Nanobody edits against a bacterial carrier domain-containing protein

Target, a carrier domain-containing protein: MKEKIVAIIREMAAEYGWSVVSDFSDDTVLLESGLDSLGFAILVARLEEELQYDPFSMMDEPVYPRTLGEFVAVYERYAS

Starting nanobody (VHH): QVQLVESGGGSVQPGESLRLSCQASGRLGPPVSMAWYRQAPGKQRELVARIEYLGGLTYGDSAWGRFTISRDNTRNTVYLQMTSLNVEDTAVYYCNGEYLVDKYRAESAEYWGRGTQVTVSS

Modelled complex:
């Protein structure tokens, strides 16, 4: 899961000319990684296209992941 | 096409509280941000509060310490909790939303509600 998410982030950065951190770990803070709110909205939309689900639309309580590890965990929780 | 509909406006006395709601409907991409603006007669429209996709918050000077923006699980409804209201808070409050419209071109669009009147008077 993490590897797929990071691959899509790097693909987006190359497409839009965004500067992102060179190394992604579970402790990477998302808002310090080089992505902004538009970037994260695009990331979620592309992940829905790739994975065929959107965990943010399925969750009972809103979760605002701060780190990459927390973001990945959201997707892993709803993976089938 | 996205529609934003505000509710919860009305008349209150100084020191009281109100909660505004804005519900988004239509064919929606992910919300990039949602915000409350207000406009008093003869004044420019001003930012009250904004909430970004990952929960980042921005408050205008007029709202500082008194108002709280939040949203529901679907991210299609945003709220403004207003406390310690005073006469200077009298305005039309507008919901604003920025929505993703093309994830491959990184394009978004901005939408506005019709507004809800808040009146603070003794």
């Amino acid at each position: 899961m993490k590897e797929k998410i990071v691959a899509i982030i790097r693909e987006m950065a190359a497409e839009y000319g965004w500067s992102v951190v060179s190394d992604f770990s579970d402790d990477t803070v998302l808002l310090e990684s080089g992505l902004d709110s538009l970037g994260f909205a695009i990331l979620v939309a592309r992940l829905e296209e790739e994975l065929q689900y959107d965990p943010f639309s399925m969750m009972d309580e809103p979760v605002y992941p701060r780190t990459l590890g927390e973001f990945v965990a959201v997707y892993e929780r709803y993976a089938s | 096409q996205v529609q934003l509909v505000e509710s919860g406006g009305g008349s209150v006395q100084p020191g009281e509280s109100l909660r505004l709601s804005c519900q988004a409907s239509g064919r929606l991409g992910p919300p990039v941000s949602m915000a409350w603006y207000r406009q008093a007669p003869g004044k420019q429209r001003e930012l009250v509060a904004r909430i970004e996709y990952l929960g980042g918050l921005t408050y205008g000077d007029s709202a500082w310490g008194r108002f709280t923006i939040s949203r529901d699980n679907t991210r299609n409804t945003v709220y403004l909790q207003m406390t310690s209201l005073n006469v200077e808070d009298t305005a039309v409050y507008y919901c604003n939303g920025e929505y993703l419209v093309d994830k491959y071109r990184a394009e978004s669009a901005e939408y506005w509600g019709r507004g809800t009147q808040v009146t603070v008077s003794s």

The site is largely helical. At the start, the binder's CDR1 lies against target S37, L38 and A41, and CDR2 meets target L30, S37, F40 and V44. CDR3 reaches target Y16, I42, A45, R46 and E49. All structures and binding effects here come from computation, not experiment. Numbering is sequential along each chain rather than by an antibody scheme. Each round edits the parent, the best binder so far.

Round 1 makes L54F in CDR2, and predicted affinity is preserved. The leucine rests on target L30 and F40. The phenylalanine leaves L30, keeps F40 and reaches target V44, F56, P65 and F71. This hydrophobic patch seems to accept a ring without rewarding it, and the parent stays.

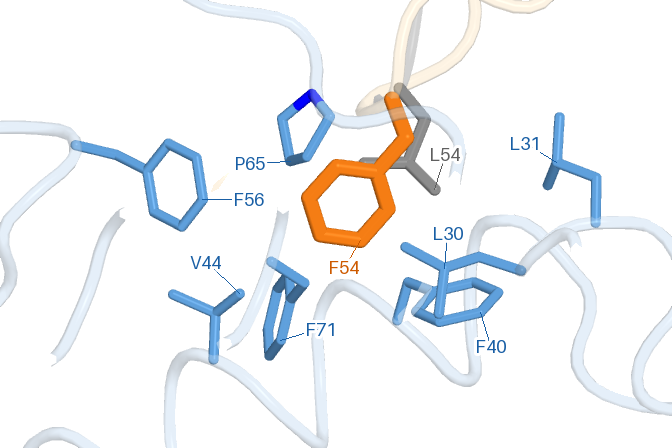
L54F by target F40, F56 and F71, with the old side chain gray, the new one orange and target residues blue. Throughout, dashed lines are the polar contacts of just the one model drawn; a bond that most other predictions lack is treated as absent in the text.

Round 2 tries S33A in CDR1, which the model says likely has no effect on binding. Neither residue makes lasting contact with the target. Elsewhere, binder K103 loses its packing and salt bridge with target E49, apparently at no cost. The edit is dropped.

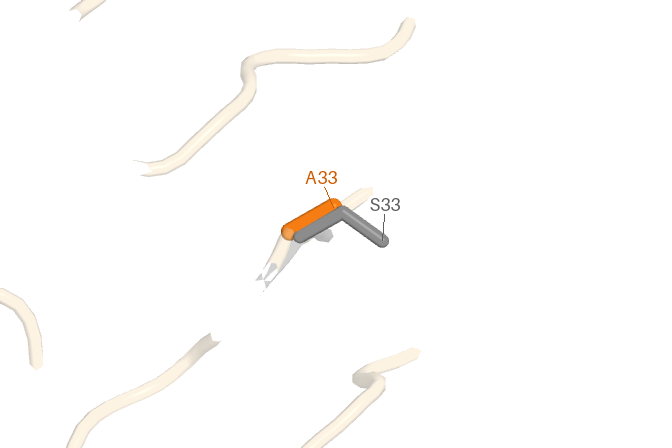
S33A, with no target residue near enough to draw.

Round 3 brings Y104E to CDR3, and the predicted consequence for complex formation is negligible. Glutamate keeps the backbone hydrogen bond to target Y16 but gives up the tyrosine's contact with target R46 and hydrogen bond to E49. The ring therefore looks dispensable, though the parent retains it.

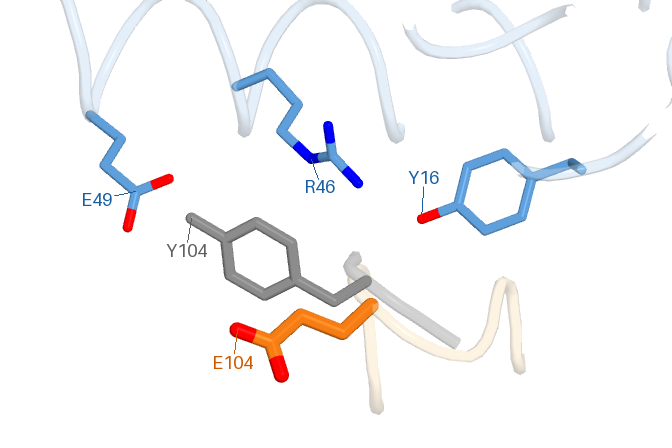
Y104E beside target Y16, R46 and E49.

Round 4 makes L54M, and the modelled complex is about as tight as the parent's. Methionine holds on to target F40 and trades L30 for P65 and F71. Different sizeable hydrophobic side chains seem interchangeable here, and leucine remains.

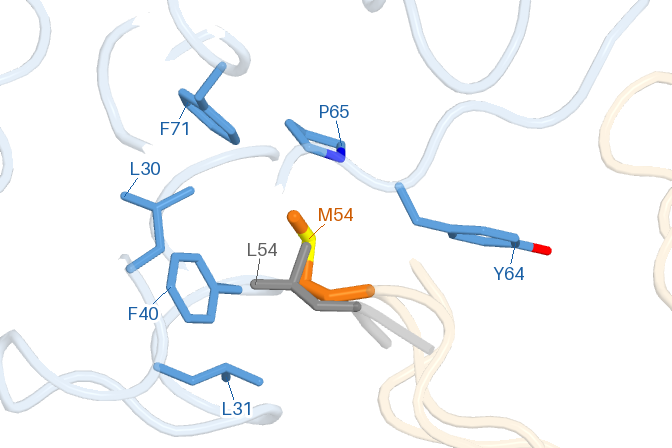
L54M among target L30, F40, P65 and F71.

Round 5 pairs L100F and S108D in CDR3, and the binder is predicted to match the parent. Leucine touches target I42, while phenylalanine also covers A41 and A45. Position 108 only grazes target L38 as either residue. Binder R105 adds a backbone hydrogen bond to target Y16. These extra contacts bring no evident benefit, and neither edit is kept.

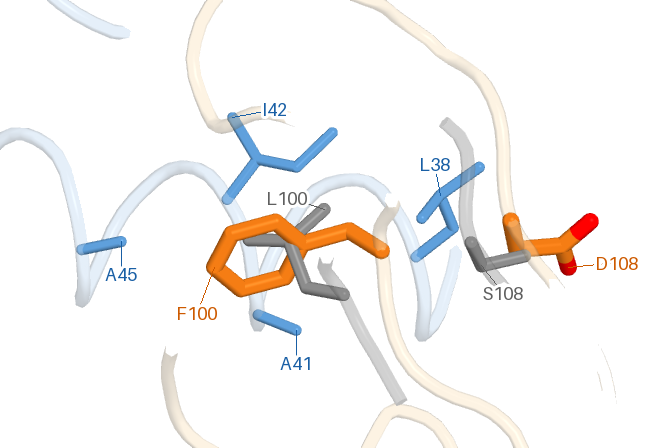
L100F and S108D near target L38, A41, I42 and A45.

Round 6 applies K103R in CDR3, which is computed to be binding-neutral. The lysine lies along target A45, R46 and E49, forms a salt bridge with E49, and makes backbone hydrogen bonds to Y16 and R46. Arginine keeps the A45 contact and the R46 bond, adds a bond to the A45 backbone and loses the rest. Although still positive, it forms no salt bridge. The parent stands.

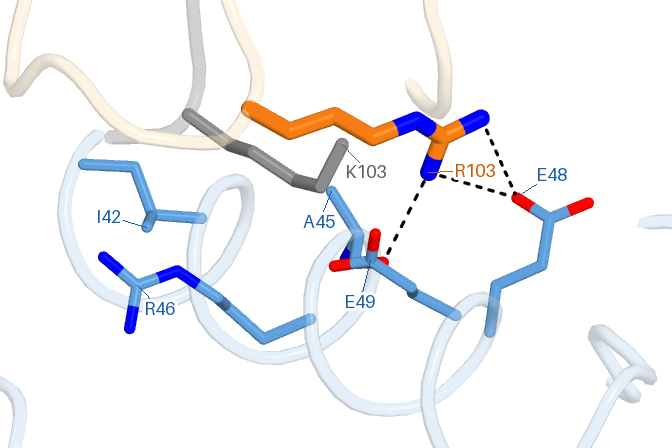
K103R beside target A45, R46 and E49.

Round 7 introduces A106Y in CDR3, and predicted affinity holds level. Alanine touches target Y16. Tyrosine instead lies against target W18, L38 and I42 and hydrogen-bonds to D36, while binder L54 loses target L30. The contacts do not explain why the broader footprint gains nothing. Alanine stays.

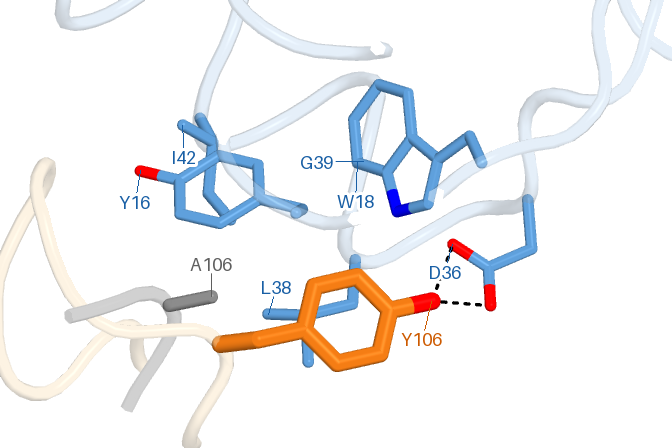
A106Y near target Y16, W18, D36, L38 and I42.

Round 8 tries K103W, which according to the model likely diminishes binding. The complex cannot be placed reliably, so there are no new contacts to compare. A rigid, bulky indole may fit poorly where the flexible lysine runs along the target's helix. The edit is discarded.

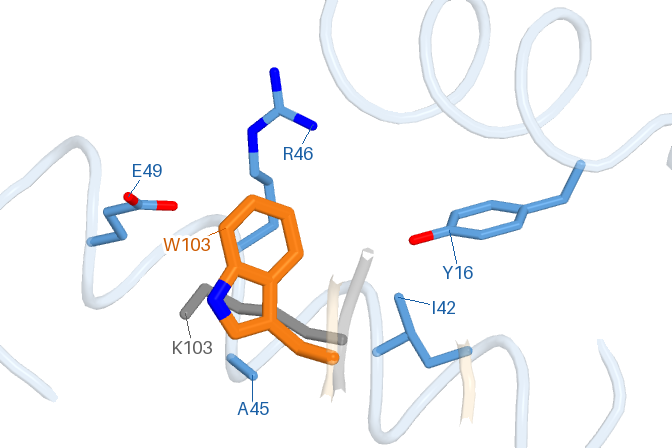
K103W with target Y16, A45, R46 and E49.

Round 9 makes K103L, with no predicted difference in complex formation. Leucine keeps the contact with target A45 and the backbone bond to Y16 but lets go of R46 and E49, while binder L100 gains target A41. Position 103 thus appears not to need a charge, which points to size or shape as tryptophan's problem. The parent is unchanged.

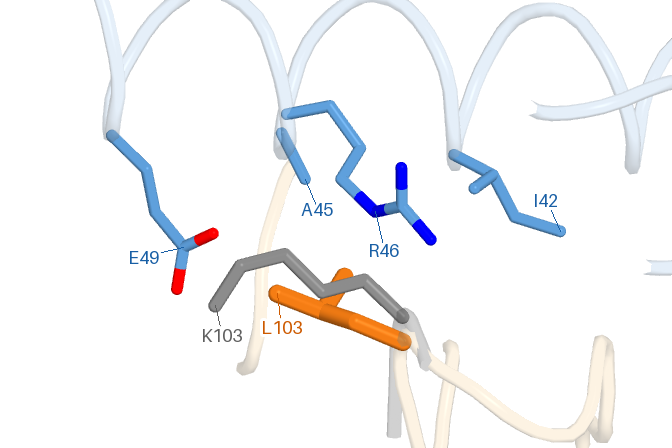
K103L beside target A45, R46 and E49.

Round 10 combines P30I in CDR1 with Y53K in CDR2, and the modelled complex is tighter than the parent's. Position 30 shifts from target A41 to A45. The tyrosine lies on target F40 and V44, whereas lysine keeps V44 and adds a salt bridge to target D54 and a hydrogen bond to S57. Lysine plausibly suits this spot because its carbon chain covers hydrophobic surface while its amine reaches polar partners. Binder V32 also gains target A41, and binder L54 exchanges target L30 for F56 and Y64. Neither edit can be credited alone, and both enter the new parent.

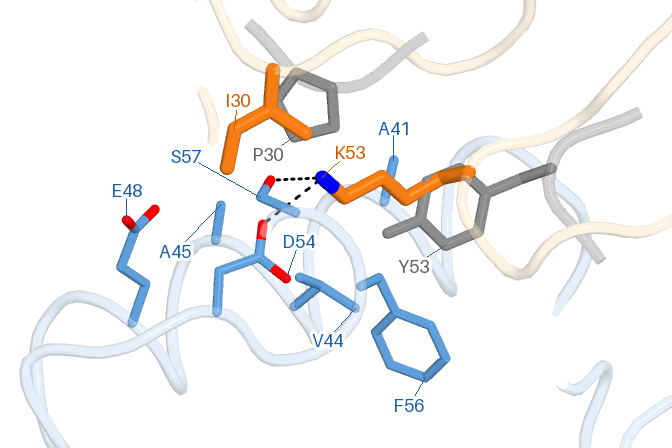
P30I and Y53K near target V44, A45, D54 and S57.

Round 11 makes G55N in CDR2, and the binder is predicted to outbind the parent by a wide margin. Glycine only brushes target Y64. Asparagine settles against target P62 and Y64 and hydrogen-bonds to the backbone of V63. A short amide suits a loop with an available backbone group, and anchoring that loop probably explains the gain. The edit is carried forward.

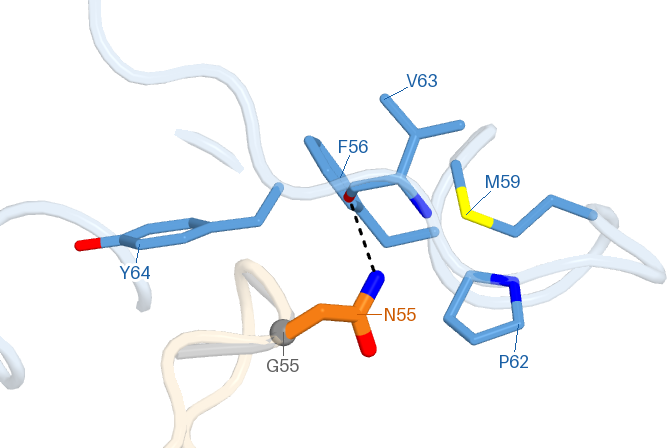
G55N beside target P62, V63 and Y64.

Round 12 applies G56L in CDR2, which is computed to favor binding. This glycine also scarcely reaches target Y64, while leucine contacts both L31 and Y64, probably burying hydrophobic surface. Binder K53 gains target A41, binder E52's hydrogen bond to target S37 becomes a simple contact, and binder K103's salt bridge lapses. This variant becomes the parent.

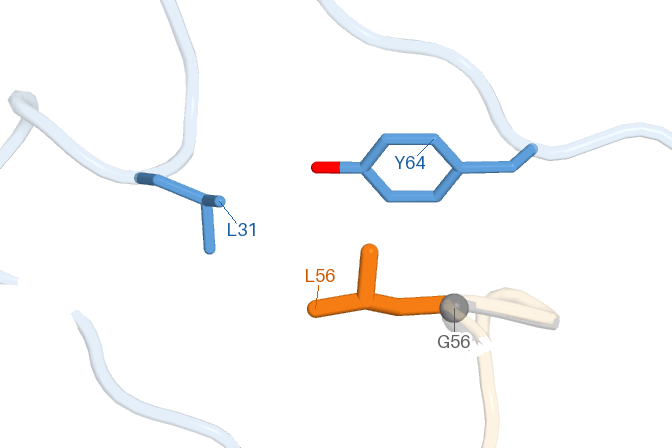
G56L with target L31 and Y64.

Round 13 makes L56K and L100F, and predicted affinity falls steeply. No dependable binding arrangement emerges. L100F was tolerated alongside S108D on an earlier parent, so suspicion falls on placing a charge by target L31 and Y64, although this round cannot separate the edits. Both are dropped.

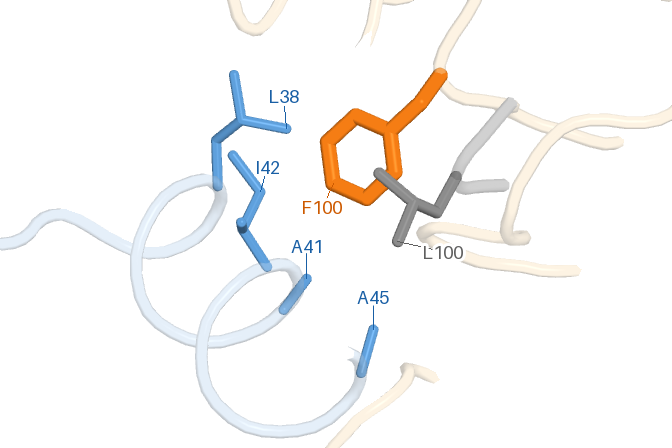
L100F, one of the round's edits, near target L38, A41, I42 and A45.

Round 14 tries K53F with L56G, which the model says likely weakens binding greatly. Phenylalanine lies on target F40 and V44 but cannot make lysine's bonds to D54 and S57. Glycine leaves target Y64 and hardly meets L31, and binder L54 loses target F56 and Y64. Binder E52 regains its hydrogen bond to target S37, but that evidently does not compensate. The parent stays.

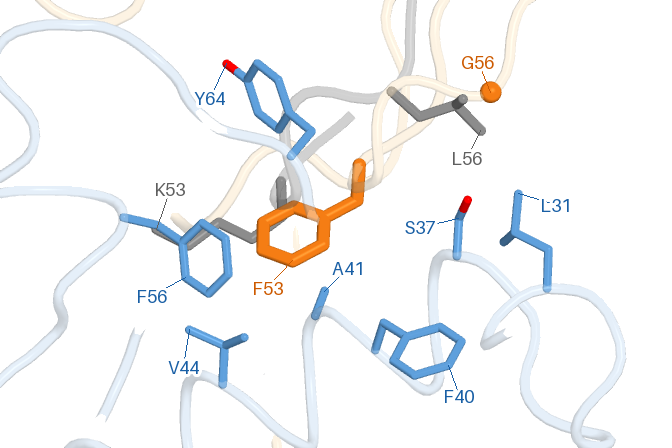
K53F and L56G near target L31, F40, V44 and Y64.

Round 15 pairs L54P with L56S, and the predicted result for complex formation is a large loss. The model finds no trustworthy placement. In the parent, binder L54 contacts target F40, F56, Y64 and F71, and binder L56 covers target L31 and Y64. Both replacements shrink this hydrophobic surface, and proline may also distort CDR2. Neither is kept.

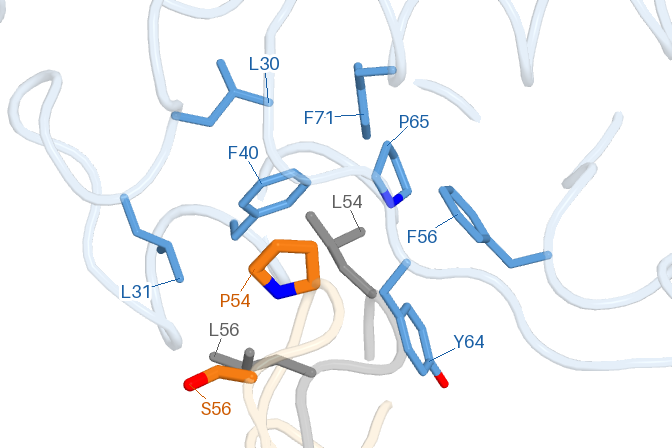
L54P and L56S among target L31, F40, F56, Y64 and F71.

Round 16 makes P31V in CDR1 together with K53F, and the modelled complex is much looser than the parent's. Proline only skims target A41, and valine has no stable contact. Phenylalanine again sits on target F40 and V44 without the bonds to D54 and S57, and binder L54 loses target F56. This echo of round 14 implicates K53F, though it is never tested alone. Both edits are discarded.

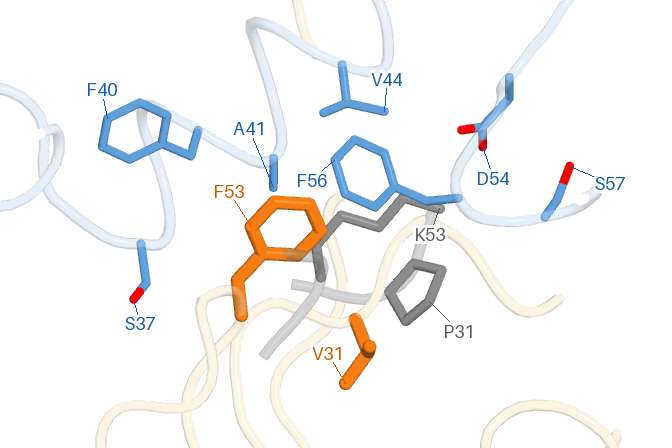
P31V and K53F near target F40, V44, D54 and S57.

The best design is the round 12 variant, carrying P30I, Y53K, G55N and G56L. It is predicted to bind far better than the start, with a confidently modelled interface.

Final nanobody: QVQLVESGGGSVQPGESLRLSCQASGRLGIPVSMAWYRQAPGKQRELVARIEKLNLLTYGDSAWGRFTISRDNTRNTVYLQMTSLNVEDTAVYYCNGEYLVDKYRAESAEYWGRGTQVTVSS

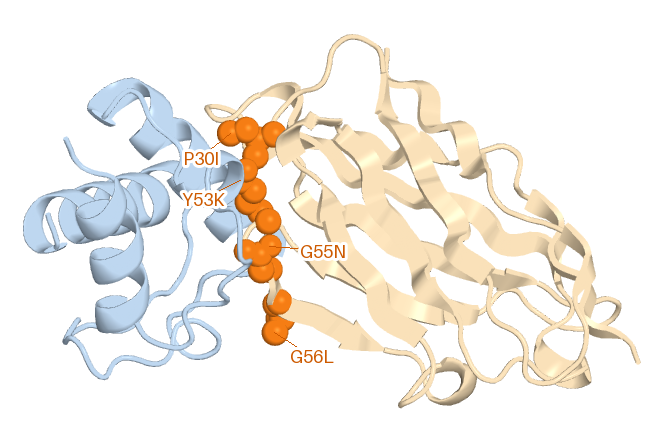
The final complex, with the target pale blue, the binder pale orange and side chains that differ from the start as orange spheres.

The predictions favor a binder whose CDR2 carries the interface. They favor lysine at 53 reaching target D54 and S57, a sizeable hydrophobic residue at 54 against target F40 and its neighbors, asparagine at 55 bonding to the target V63 backbone, and leucine at 56 on target L31 and Y64. Binder I30 and V32 add hydrophobic contact around target A41 and A45, and framework N73 bonds to the target F56 backbone. CDR3 covers target Y16, I42 and A45 and tolerates varied side chains, but no edit there improves predicted binding. The predictions argue against tryptophan at 103 and, on the evidence of paired edits, against phenylalanine at 53, proline at 54, and small or charged residues at 56.